# Shaping a minibinder against MJ1514

A tryptophan on a loop stood out at this binding site, which also offered a cluster of tyrosines, a few aliphatic side chains and an acidic stretch. The target was MJ1514, a putative gamma-glutamylcyclotransferase from Methanocaldococcus jannaschii, and its partner was a helical minibinder of 72 residues.

Target sequence: MEYVFVYGSLRKGFWNHEPYLKNSKFIGKGKTKEKYAMYVNIIPYVVENEKISHIVGEVYEVDEKTLKRIDCLEGHPDYYRRKKVSIILDSGKEIEAWLYFYPESCGILVESGDYKDYRG

Starting binder: DKELMKKIREYAEKQKKIFKDPSHVAFFLLKYVGYLNQKIGQKIIEDYDELKKKYIKKGDIEKLIEYIEKAQ

Backbone model:
Amino acid sequence: MEYVFVYGSLRKGFWNHEPYLKNSKFIGKGKTKEKYAMYVNIIPYVVENEKISHIVGEVYEVDEKTLKRIDCLEGHPDYYRRKKVSIILDSGKEIEAWLYFYPESCGILVESGDYKDYRG
Amino acid sequence: DKELMKKIREYAEKQKKIFKDPSHVAFFLLKYVGYLNQKIGQKIIEDYDELKKKYIKKGDIEKLIEYIEKAQ
């Protein structure tokens, strides 16, 4: 079992949540402990080496099969590459979870780090 | 579906201004299809390993768009 931090289309209420995470355990809402940068052009991506905001998202406990399906969706490792990062849950607990980073540092910045704030 | 294909082509042109490498444009185009139409997007993702080799890694955006059009 692995923890995955999701910040975009996999979040509850977004278009990839049900196909991938419907049967996975929801752990909690939270933010990344470290600051990164969220860029969006309808599709969000998080850039590791730019320190703009704590990224807002959700942590799920996933099995190996589900992690492989999400890797395929994210084109890991050719496009998004996942790394373990510290997440501060809304409860105050700290947990390590996989976050899918993108290597490009261009696009439309969402300064809040919350994909819900994207106004297309 | 003409409206779907219009949106896909418009998105591709916008992504070319954002990403230097056309391979990244092609990849994000694939993800955008899933945003526009979940059913088509999930169908296409099943073929990801093949599409990666044929079109996405090569940055062959026009052939990827043609594949999407035929996959409807």
């Amino acid at each position: 079992m692995e923890y995955v931090f999701v910040y975009g289309s996999l979040r509850k209420g977004f278009w990839n949540h049900e196909p991938y995470l419907k049967n996975s355990k929801f752990i909690g809402k939270g933010k990344t402990k470290e600051k990164y940068a969220m860029y969006v052009n309808i599709i969000p991506y998080v850039v590791e080496n730019e320190k703009i905001s704590h990224i807002v998202g959700e942590v799920y406990e996933v099995d190996e099969k589900t992690l492989k399906r999400i890797d395929c969706l994210e084109g890991h490792p050719d496009y998004y590459r996942r790394k373990k990062v510290s997440i501060i849950l809304d409860s105050g607990k700290e947990i390590e979870a996989w976050l899918y980073f993108y290597p490009e540092s261009c696009g439309i910045l969402v300064e809040s780090g919350d994909y819900k704030d994207y106004r297309g | 579906d003409k409206e779907l294909m219009k949106k896909i082509r418009e998105y591709a042109e916008k992504q070319k201004k954002i990403f230097k490498d056309p391979s990244h444009v092609a990849f994000f185009l694939l993800k955008y299809v899933g945003y526009l139409n979940q059913k088509i997007g999930q169908k296409i993702i099943e073929d990801y390993d093949e599409l990666k080799k044929k079109y996405i890694k090569k940055g062959d955006i026009e052939k990827l768009i043609e594949y999407i059009e035929k996959a409807q």

All structures and outcomes were computed rather than measured, with each effect judged by comparing predicted interfaces. Every round edited the running best, initially the starting binder.

## Helix 2 and the target's loops

Round 1 checked p.Tyr35Lys in silico, and it looked like a downgrade. On binder helix 2, both the old ring and the new lysine rested against target Trp15 and Ile42. With those partners unchanged and small shifts elsewhere, the contacts did not clearly explain the loss.

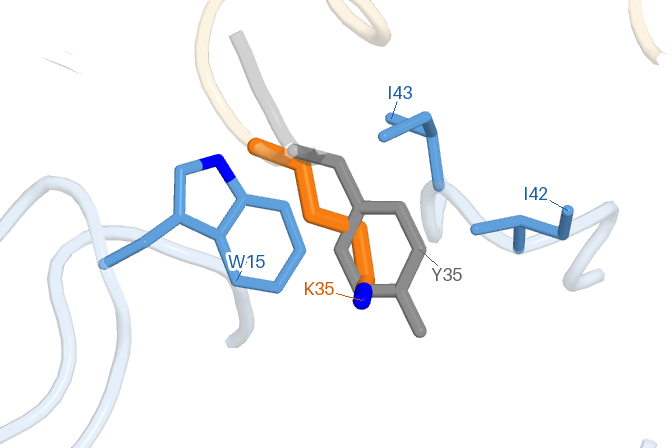
The p.Tyr35Lys edit, with the old side chain in gray, the new one in orange and target Trp15, Ile42 and Ile43 in blue. Here and below, any dashes link polar atoms that lie close in one sampled model; the text follows the consensus of the predictions, so the two can differ.

In round 2, the p.Phe27His substitution reduced predicted affinity. The helix 2 phenylalanine had lain across target Glu74, Gly75, Tyr79 and Tyr80. Histidine added a hydrogen bond to the Glu74 backbone but let go of Gly75 and Tyr80, suggesting that a smaller, polar ring covered this surface less well.

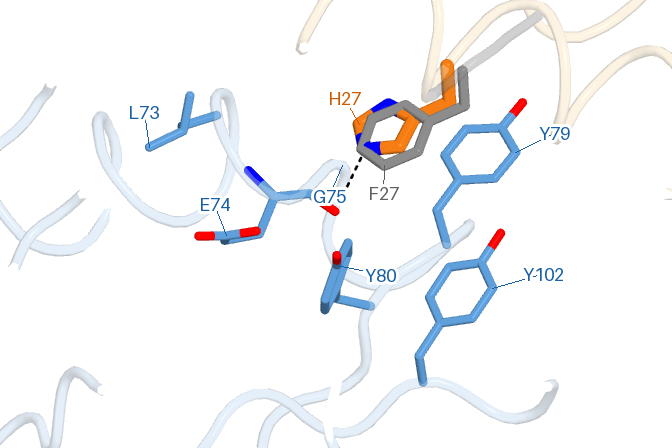
The p.Phe27His edit beside target Glu74, Gly75, Tyr79 and Tyr80.

## Helix 3 and the target's helices

A note on p.Ile45Met in round 3: predicted binding went up, and this became the running best. On binder helix 3, isoleucine had touched target Leu73, whereas methionine met Cys72. Its longer, unbranched side chain may have settled more easily onto this nonpolar patch.

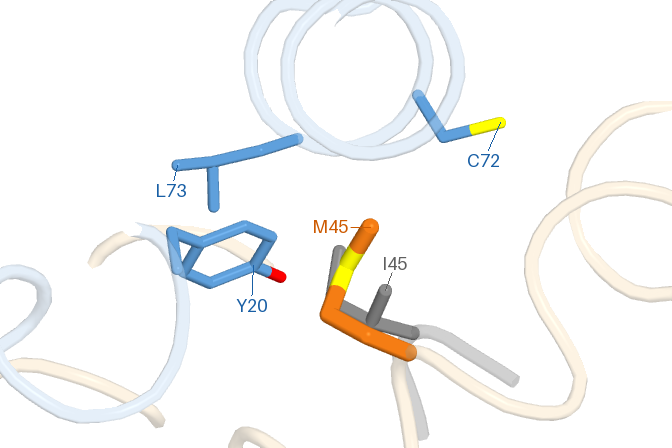
The p.Ile45Met edit with target Tyr20, Cys72 and Leu73.

When p.Gln42Tyr was applied in round 4, modelled binding stayed flat, and the edit was left behind. Like glutamine, tyrosine leaned from helix 3 onto target Pro19 and Tyr20, but it lacked the hydrogen bond to Tyr20. A new bond from the binder's Met45 backbone to target Arg69 may have compensated.

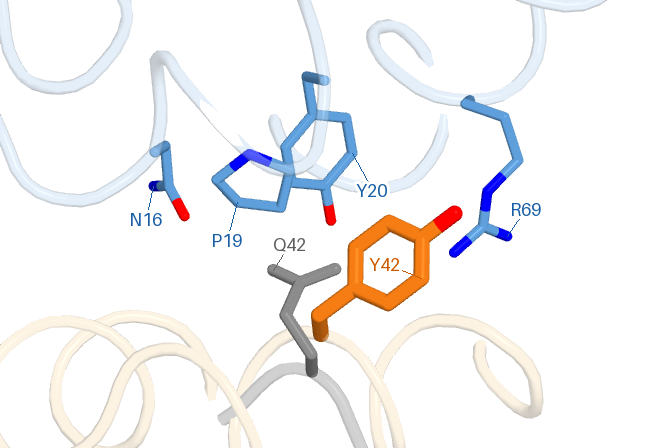
The p.Gln42Tyr edit among target Asn16, Pro19, Tyr20 and Arg69.

## The tyrosine cluster and the tryptophan patch

Checked in silico in round 5, p.Phe28His looked like a wash and was not kept. The helix 2 phenylalanine had nestled among target Ile43, Tyr45, Tyr80 and Tyr102. Histidine touched only Tyr45 and Tyr102 but hydrogen-bonded to them, apparently an even trade, since tyrosines offer polar hydroxyls as well as rings.

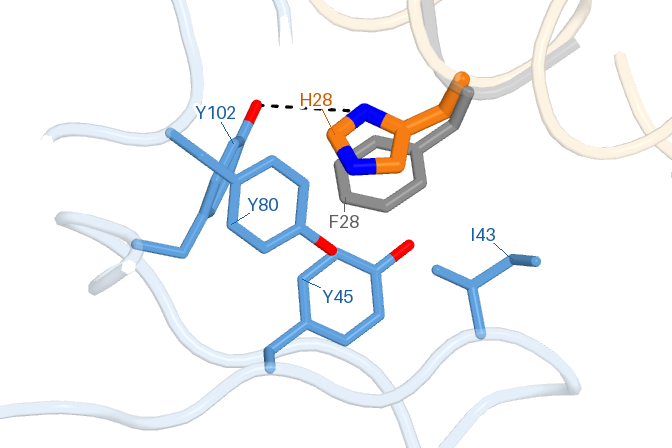
The p.Phe28His edit among target Ile43, Tyr45, Tyr80 and Tyr102.

In round 6, p.Ile18Leu + p.Gly34Ile + p.Tyr35Arg was neutral for predicted affinity. On binder helix 1, Leu18 kept target Cys106 and added Asn41 and Gly107. On helix 2, Ile34 only grazed the target, while Arg35 retained target Trp15 and Ile42. Lost contacts with target Pro19 and Tyr79 may have offset any gain, and the running best stood.

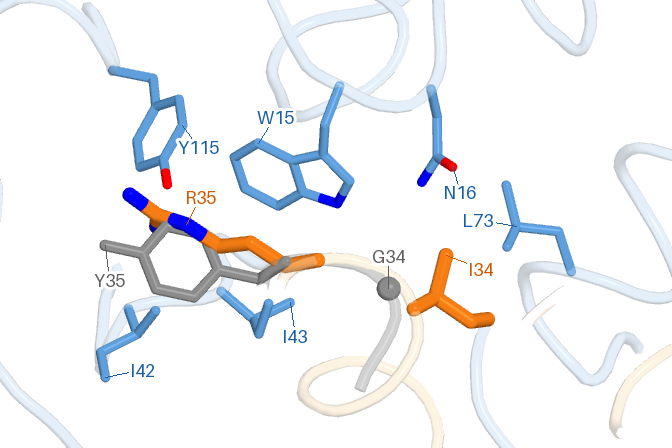
The p.Gly34Ile + p.Tyr35Arg edits near target Trp15, Asn16, Ile42 and Leu73.

For p.Phe28His + p.Tyr35Lys + p.Lys58Glu in round 7, computed binding went down. Binder His28 hydrogen-bonded to target Tyr45, Lys35 lay against target Trp15 and Ile42, and position 58 on helix 3 had no lasting partner before or after. Because His28 alone had been neutral, the loss probably involved the other edits or the combination.

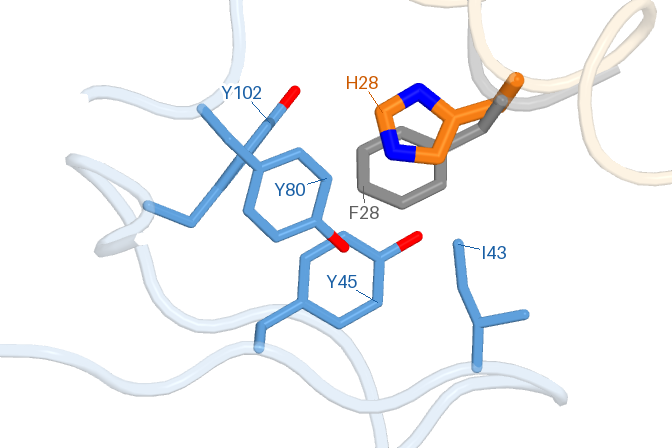
The p.Phe28His edit facing target Ile43, Tyr45, Tyr80 and Tyr102.

With p.Asp21Asn + p.Tyr35Lys + p.Ile40Leu applied in round 8, predicted binding rose slightly, and all three edits joined the running best. Binder positions 21, in a loop, and 40, on helix 3, never held a stable target contact, and position 35 kept target Trp15 and Ile42. The contacts left the gain unexplained. Lys35 had hurt in round 1, so its effect may have depended on its surroundings.

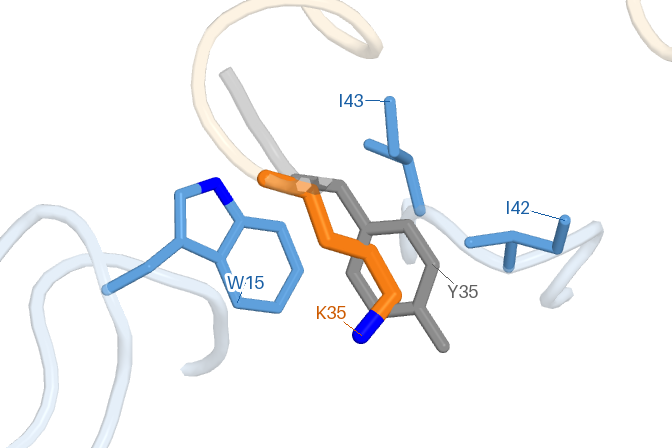
The p.Tyr35Lys edit next to target Trp15, Ile42 and Ile43.

Round 9 checked p.Lys35Tyr + p.Gln38Trp in silico, and the pair looked like a downgrade. The restored tyrosine still met target Trp15 and Ile42, and Trp38 on binder helix 3 met only target Pro19, as glutamine had. The larger rings thus found no new partners, while binder Met45 lost target Leu73. Neither edit could be blamed individually.

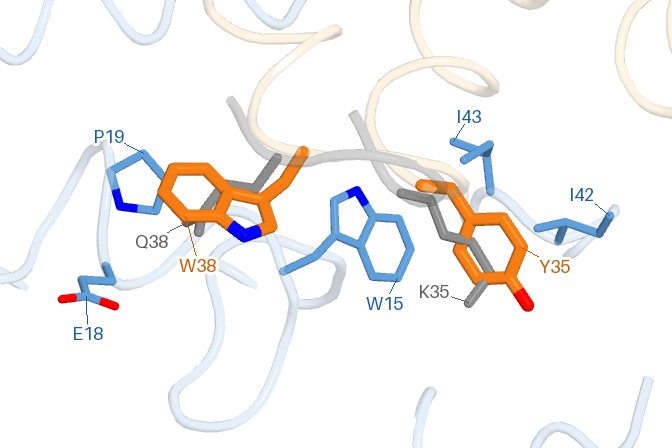
The p.Lys35Tyr + p.Gln38Trp edits with target Trp15, Pro19 and Ile42.

## Around the target's Asp78 and Tyr79 loop

In round 10, p.Leu4Phe + p.Lys52Arg left predicted affinity about the same and was set aside. Position 4 on binder helix 1 had no consistent target contact in either form. On helix 3, arginine preserved lysine's salt bridge to target Asp78, suggesting that either positive side chain could serve.

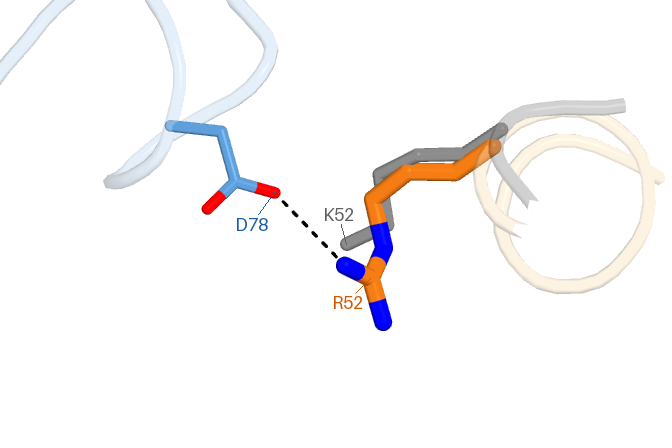
The p.Lys52Arg edit opposite target Asp78.

A note on p.Ser23Arg in round 11: predicted binding fell sharply. Serine, early in binder helix 2, had hydrogen-bonded to target Tyr79, which arginine engaged through its backbone instead. Binder His24 stopped leaning on target Tyr102, and binder Gln42 lost target Tyr20. The long, charged side chain may have disturbed how the whole binder sat.

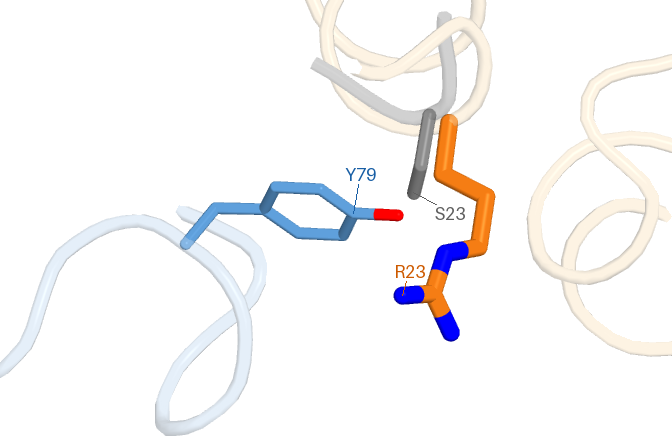
The p.Ser23Arg edit beside target Tyr79.

When p.Phe28Asp was applied in round 12, modelled binding stayed flat, leaving the running best unchanged. Aspartate exchanged the ring's contacts with target Ile43, Tyr80 and Tyr102 for a hydrogen bond to target Tyr45. Nearby, binder Lys31 lost target Tyr80 and the Leu73 backbone. As with histidine, polar bonding seemed to make up for lost packing.

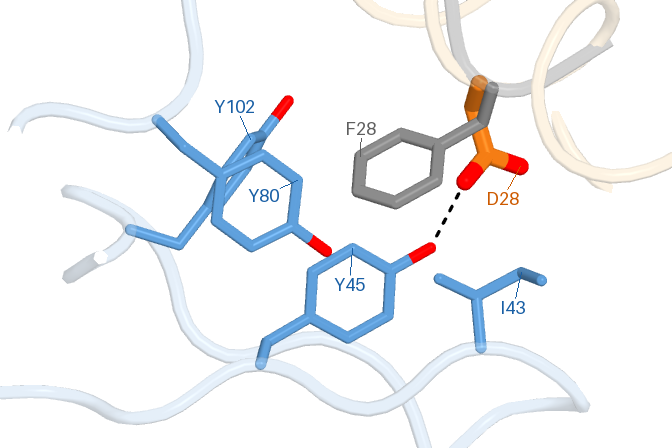
The p.Phe28Asp edit among target Ile43, Tyr45, Tyr80 and Tyr102.

## Along the faces of helices 2 and 3

Checked in silico in round 13, p.Met5Ile + p.Lys35Pro looked like a step down. Position 5 on binder helix 1 made no persistent target contact. Pro35 kept target Trp15 but lost Ile42, and binder Gln42 parted from target Tyr20. Proline lacks the backbone hydrogen that helices rely on and may have distorted helix 2, though it was not tested alone.

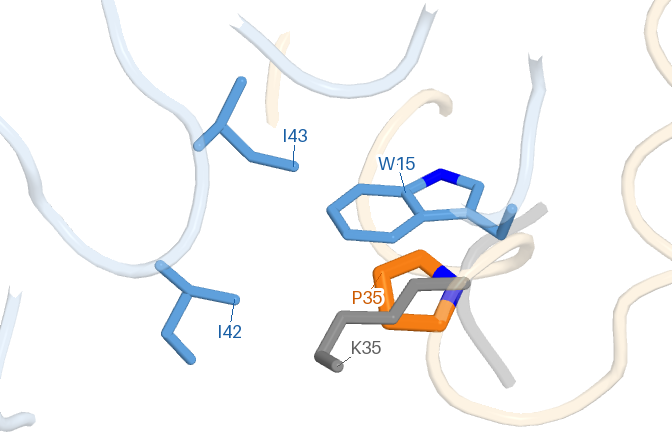
The p.Lys35Pro edit near target Trp15, Ile42 and Ile43.

In round 14, the p.Lys57Ile substitution was neutral for predicted affinity and was not carried forward. The helix 3 lysine had formed a salt bridge with target Asp78, whereas isoleucine merely brushed target Tyr79. That bridge appeared dispensable, perhaps because binder Lys52 already paired with the same aspartate.

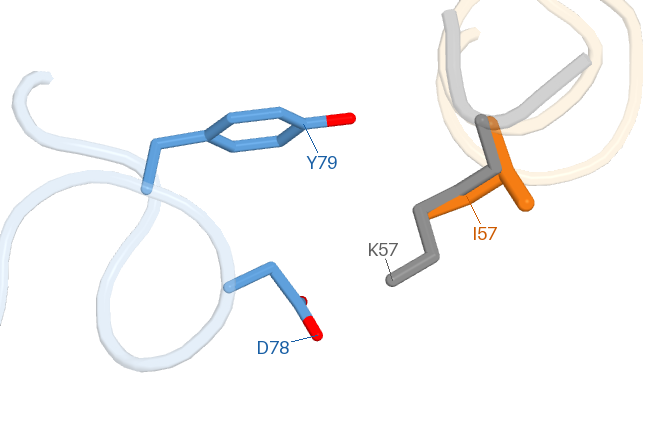
The p.Lys57Ile edit with target Asp78 and Tyr79.

For p.Gly34Val + p.Gln42Phe in round 15, computed binding went down. Binder Val34, like glycine before it, hardly reached the target. Phe42 stayed against target Pro19 and Tyr20 but could not form glutamine's hydrogen bonds to Tyr20 and Arg69. That may have contributed, although tyrosine had been tolerated there and valine's share was unknown.

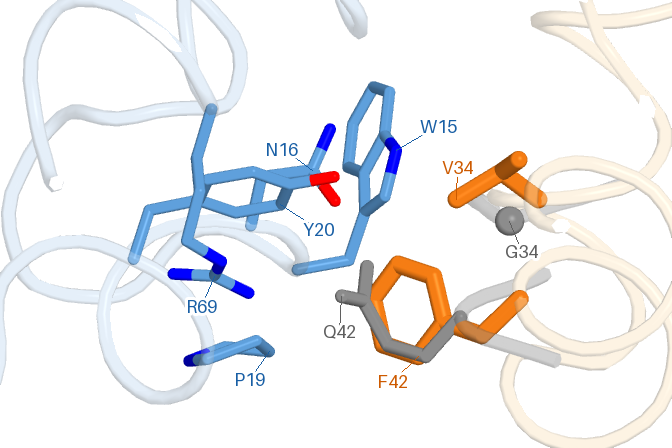
The p.Gly34Val + p.Gln42Phe edits among target Trp15, Asn16, Pro19, Tyr20 and Arg69.

With p.Lys31Ser + p.Gln38Leu + p.Gln42Tyr applied in round 16, predicted binding dropped steeply. Lys31 on binder helix 2 had formed a salt bridge with target Glu74, bonded to the Leu73 backbone and lain along Ile43 and Tyr80. Serine only skimmed the surface. Binder Leu38 kept target Pro19, but Tyr42 lost target Pro19 and Tyr20 and scarcely reached Arg69. Losing the lysine's reach and charge was a plausible cause, but no variant isolated it.

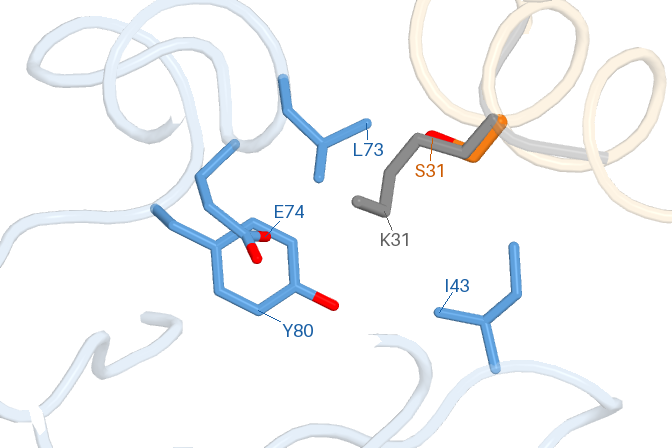
The p.Lys31Ser edit facing target Ile43, Leu73, Glu74 and Tyr80.

Round 17 checked p.Phe28Asp + p.Lys35Ser in silico; it looked like an upgrade and became the running best. Binder Asp28 again traded ring contacts for a bond to target Tyr45. Ser35 kept target Trp15 while releasing Ile42, and binder Gln42 gained a hydrogen bond to target Asn16. Since Asp28 alone had been neutral on the same design, serine appeared to make the difference, at least alongside aspartate, perhaps by letting helix 3 settle differently.

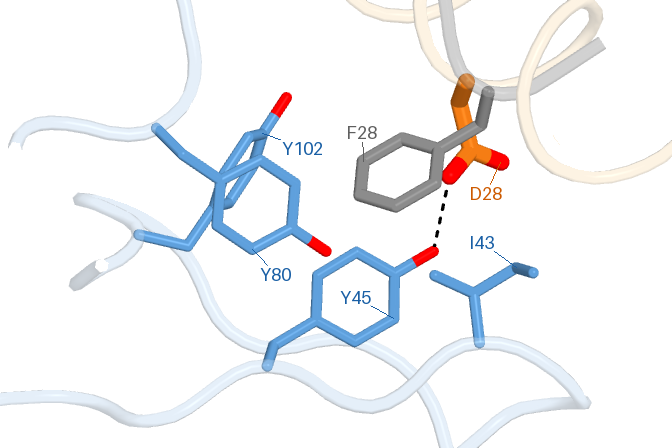
The p.Phe28Asp edit beside target Ile43, Tyr45, Tyr80 and Tyr102.

In round 18, p.Asp28His + p.Met45Ser + p.Tyr48Phe greatly reduced predicted affinity. Binder His28 hydrogen-bonded to target Tyr102 as well as Tyr45. On helix 3, Ser45 left target Cys72 and Leu73 for a bond to Tyr20, and Phe48 kept target Gly75 but swapped Cys72 for Tyr79. Binder Gln42 also lost its bonds to target Asn16 and Tyr20. Uncovering the Cys72 patch may have been costly, though the edits were not separated.

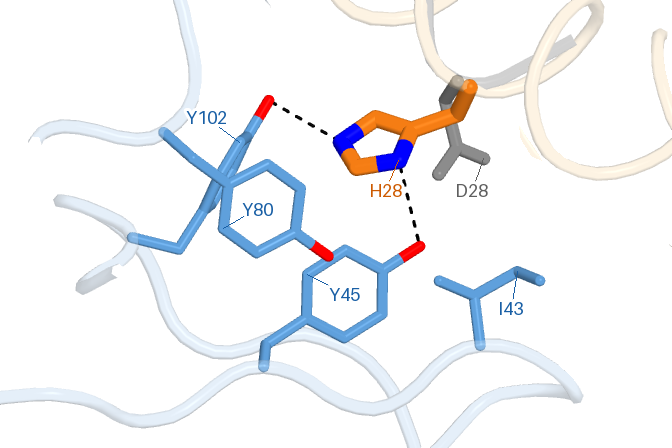
The p.Asp28His edit among target Ile43, Tyr45, Tyr80 and Tyr102.

## The whole interface

The best design overall came from round 17 and was predicted to bind far better than the start. It carried p.Asp21Asn + p.Phe28Asp + p.Tyr35Ser + p.Ile40Leu + p.Ile45Met.

Final binder: DKELMKKIREYAEKQKKIFKNPSHVAFDLLKYVGSLNQKLGQKIMEDYDELKKKYIKKGDIEKLIEYIEKAQ

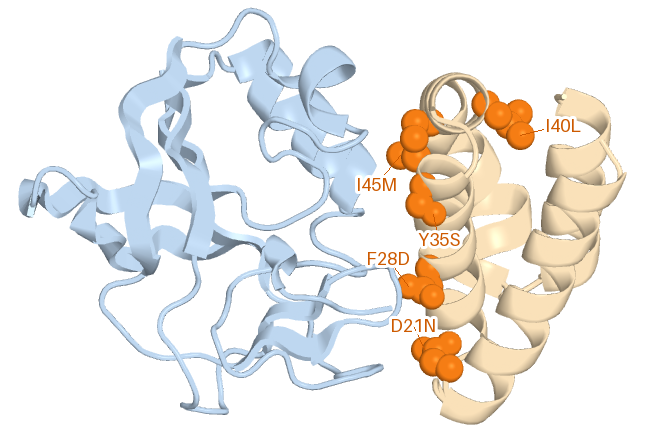
The final complex, with the target in pale blue, the binder in pale orange and the side chains that differ from the start as orange spheres.

The confidently modelled interface rested mainly on binder helices 2 and 3, supported by binder Gln15, Ile18 and Phe19. On helix 2, the predictions favored a small, polar Ser23 at target Tyr79, a nonpolar Phe27 ring over target Gly75 and Tyr80, and probably a long, positive Lys31 at target Glu74. Binder position 28 accepted either a nonpolar ring or a hydrogen-bonding partner for target Tyr45. With aspartate there, a small serine at position 35 suited target Trp15.

On helix 3, the predictions favored a flexible, hydrophobic Met45 against target Cys72 and Leu73, with binder Tyr48 alongside. Aromatic replacements offered no advantage over binder Gln42 and its hydrogen bonds to target Asn16 and Tyr20. A positive side chain at binder position 52 appeared sufficient for target Asp78.

The predictions argued most directly against arginine at binder position 23 and histidine at 27. With less certainty, because the edits came in groups, they also disfavored proline within helix 2 and shortening binder Lys31 or Met45 to serine.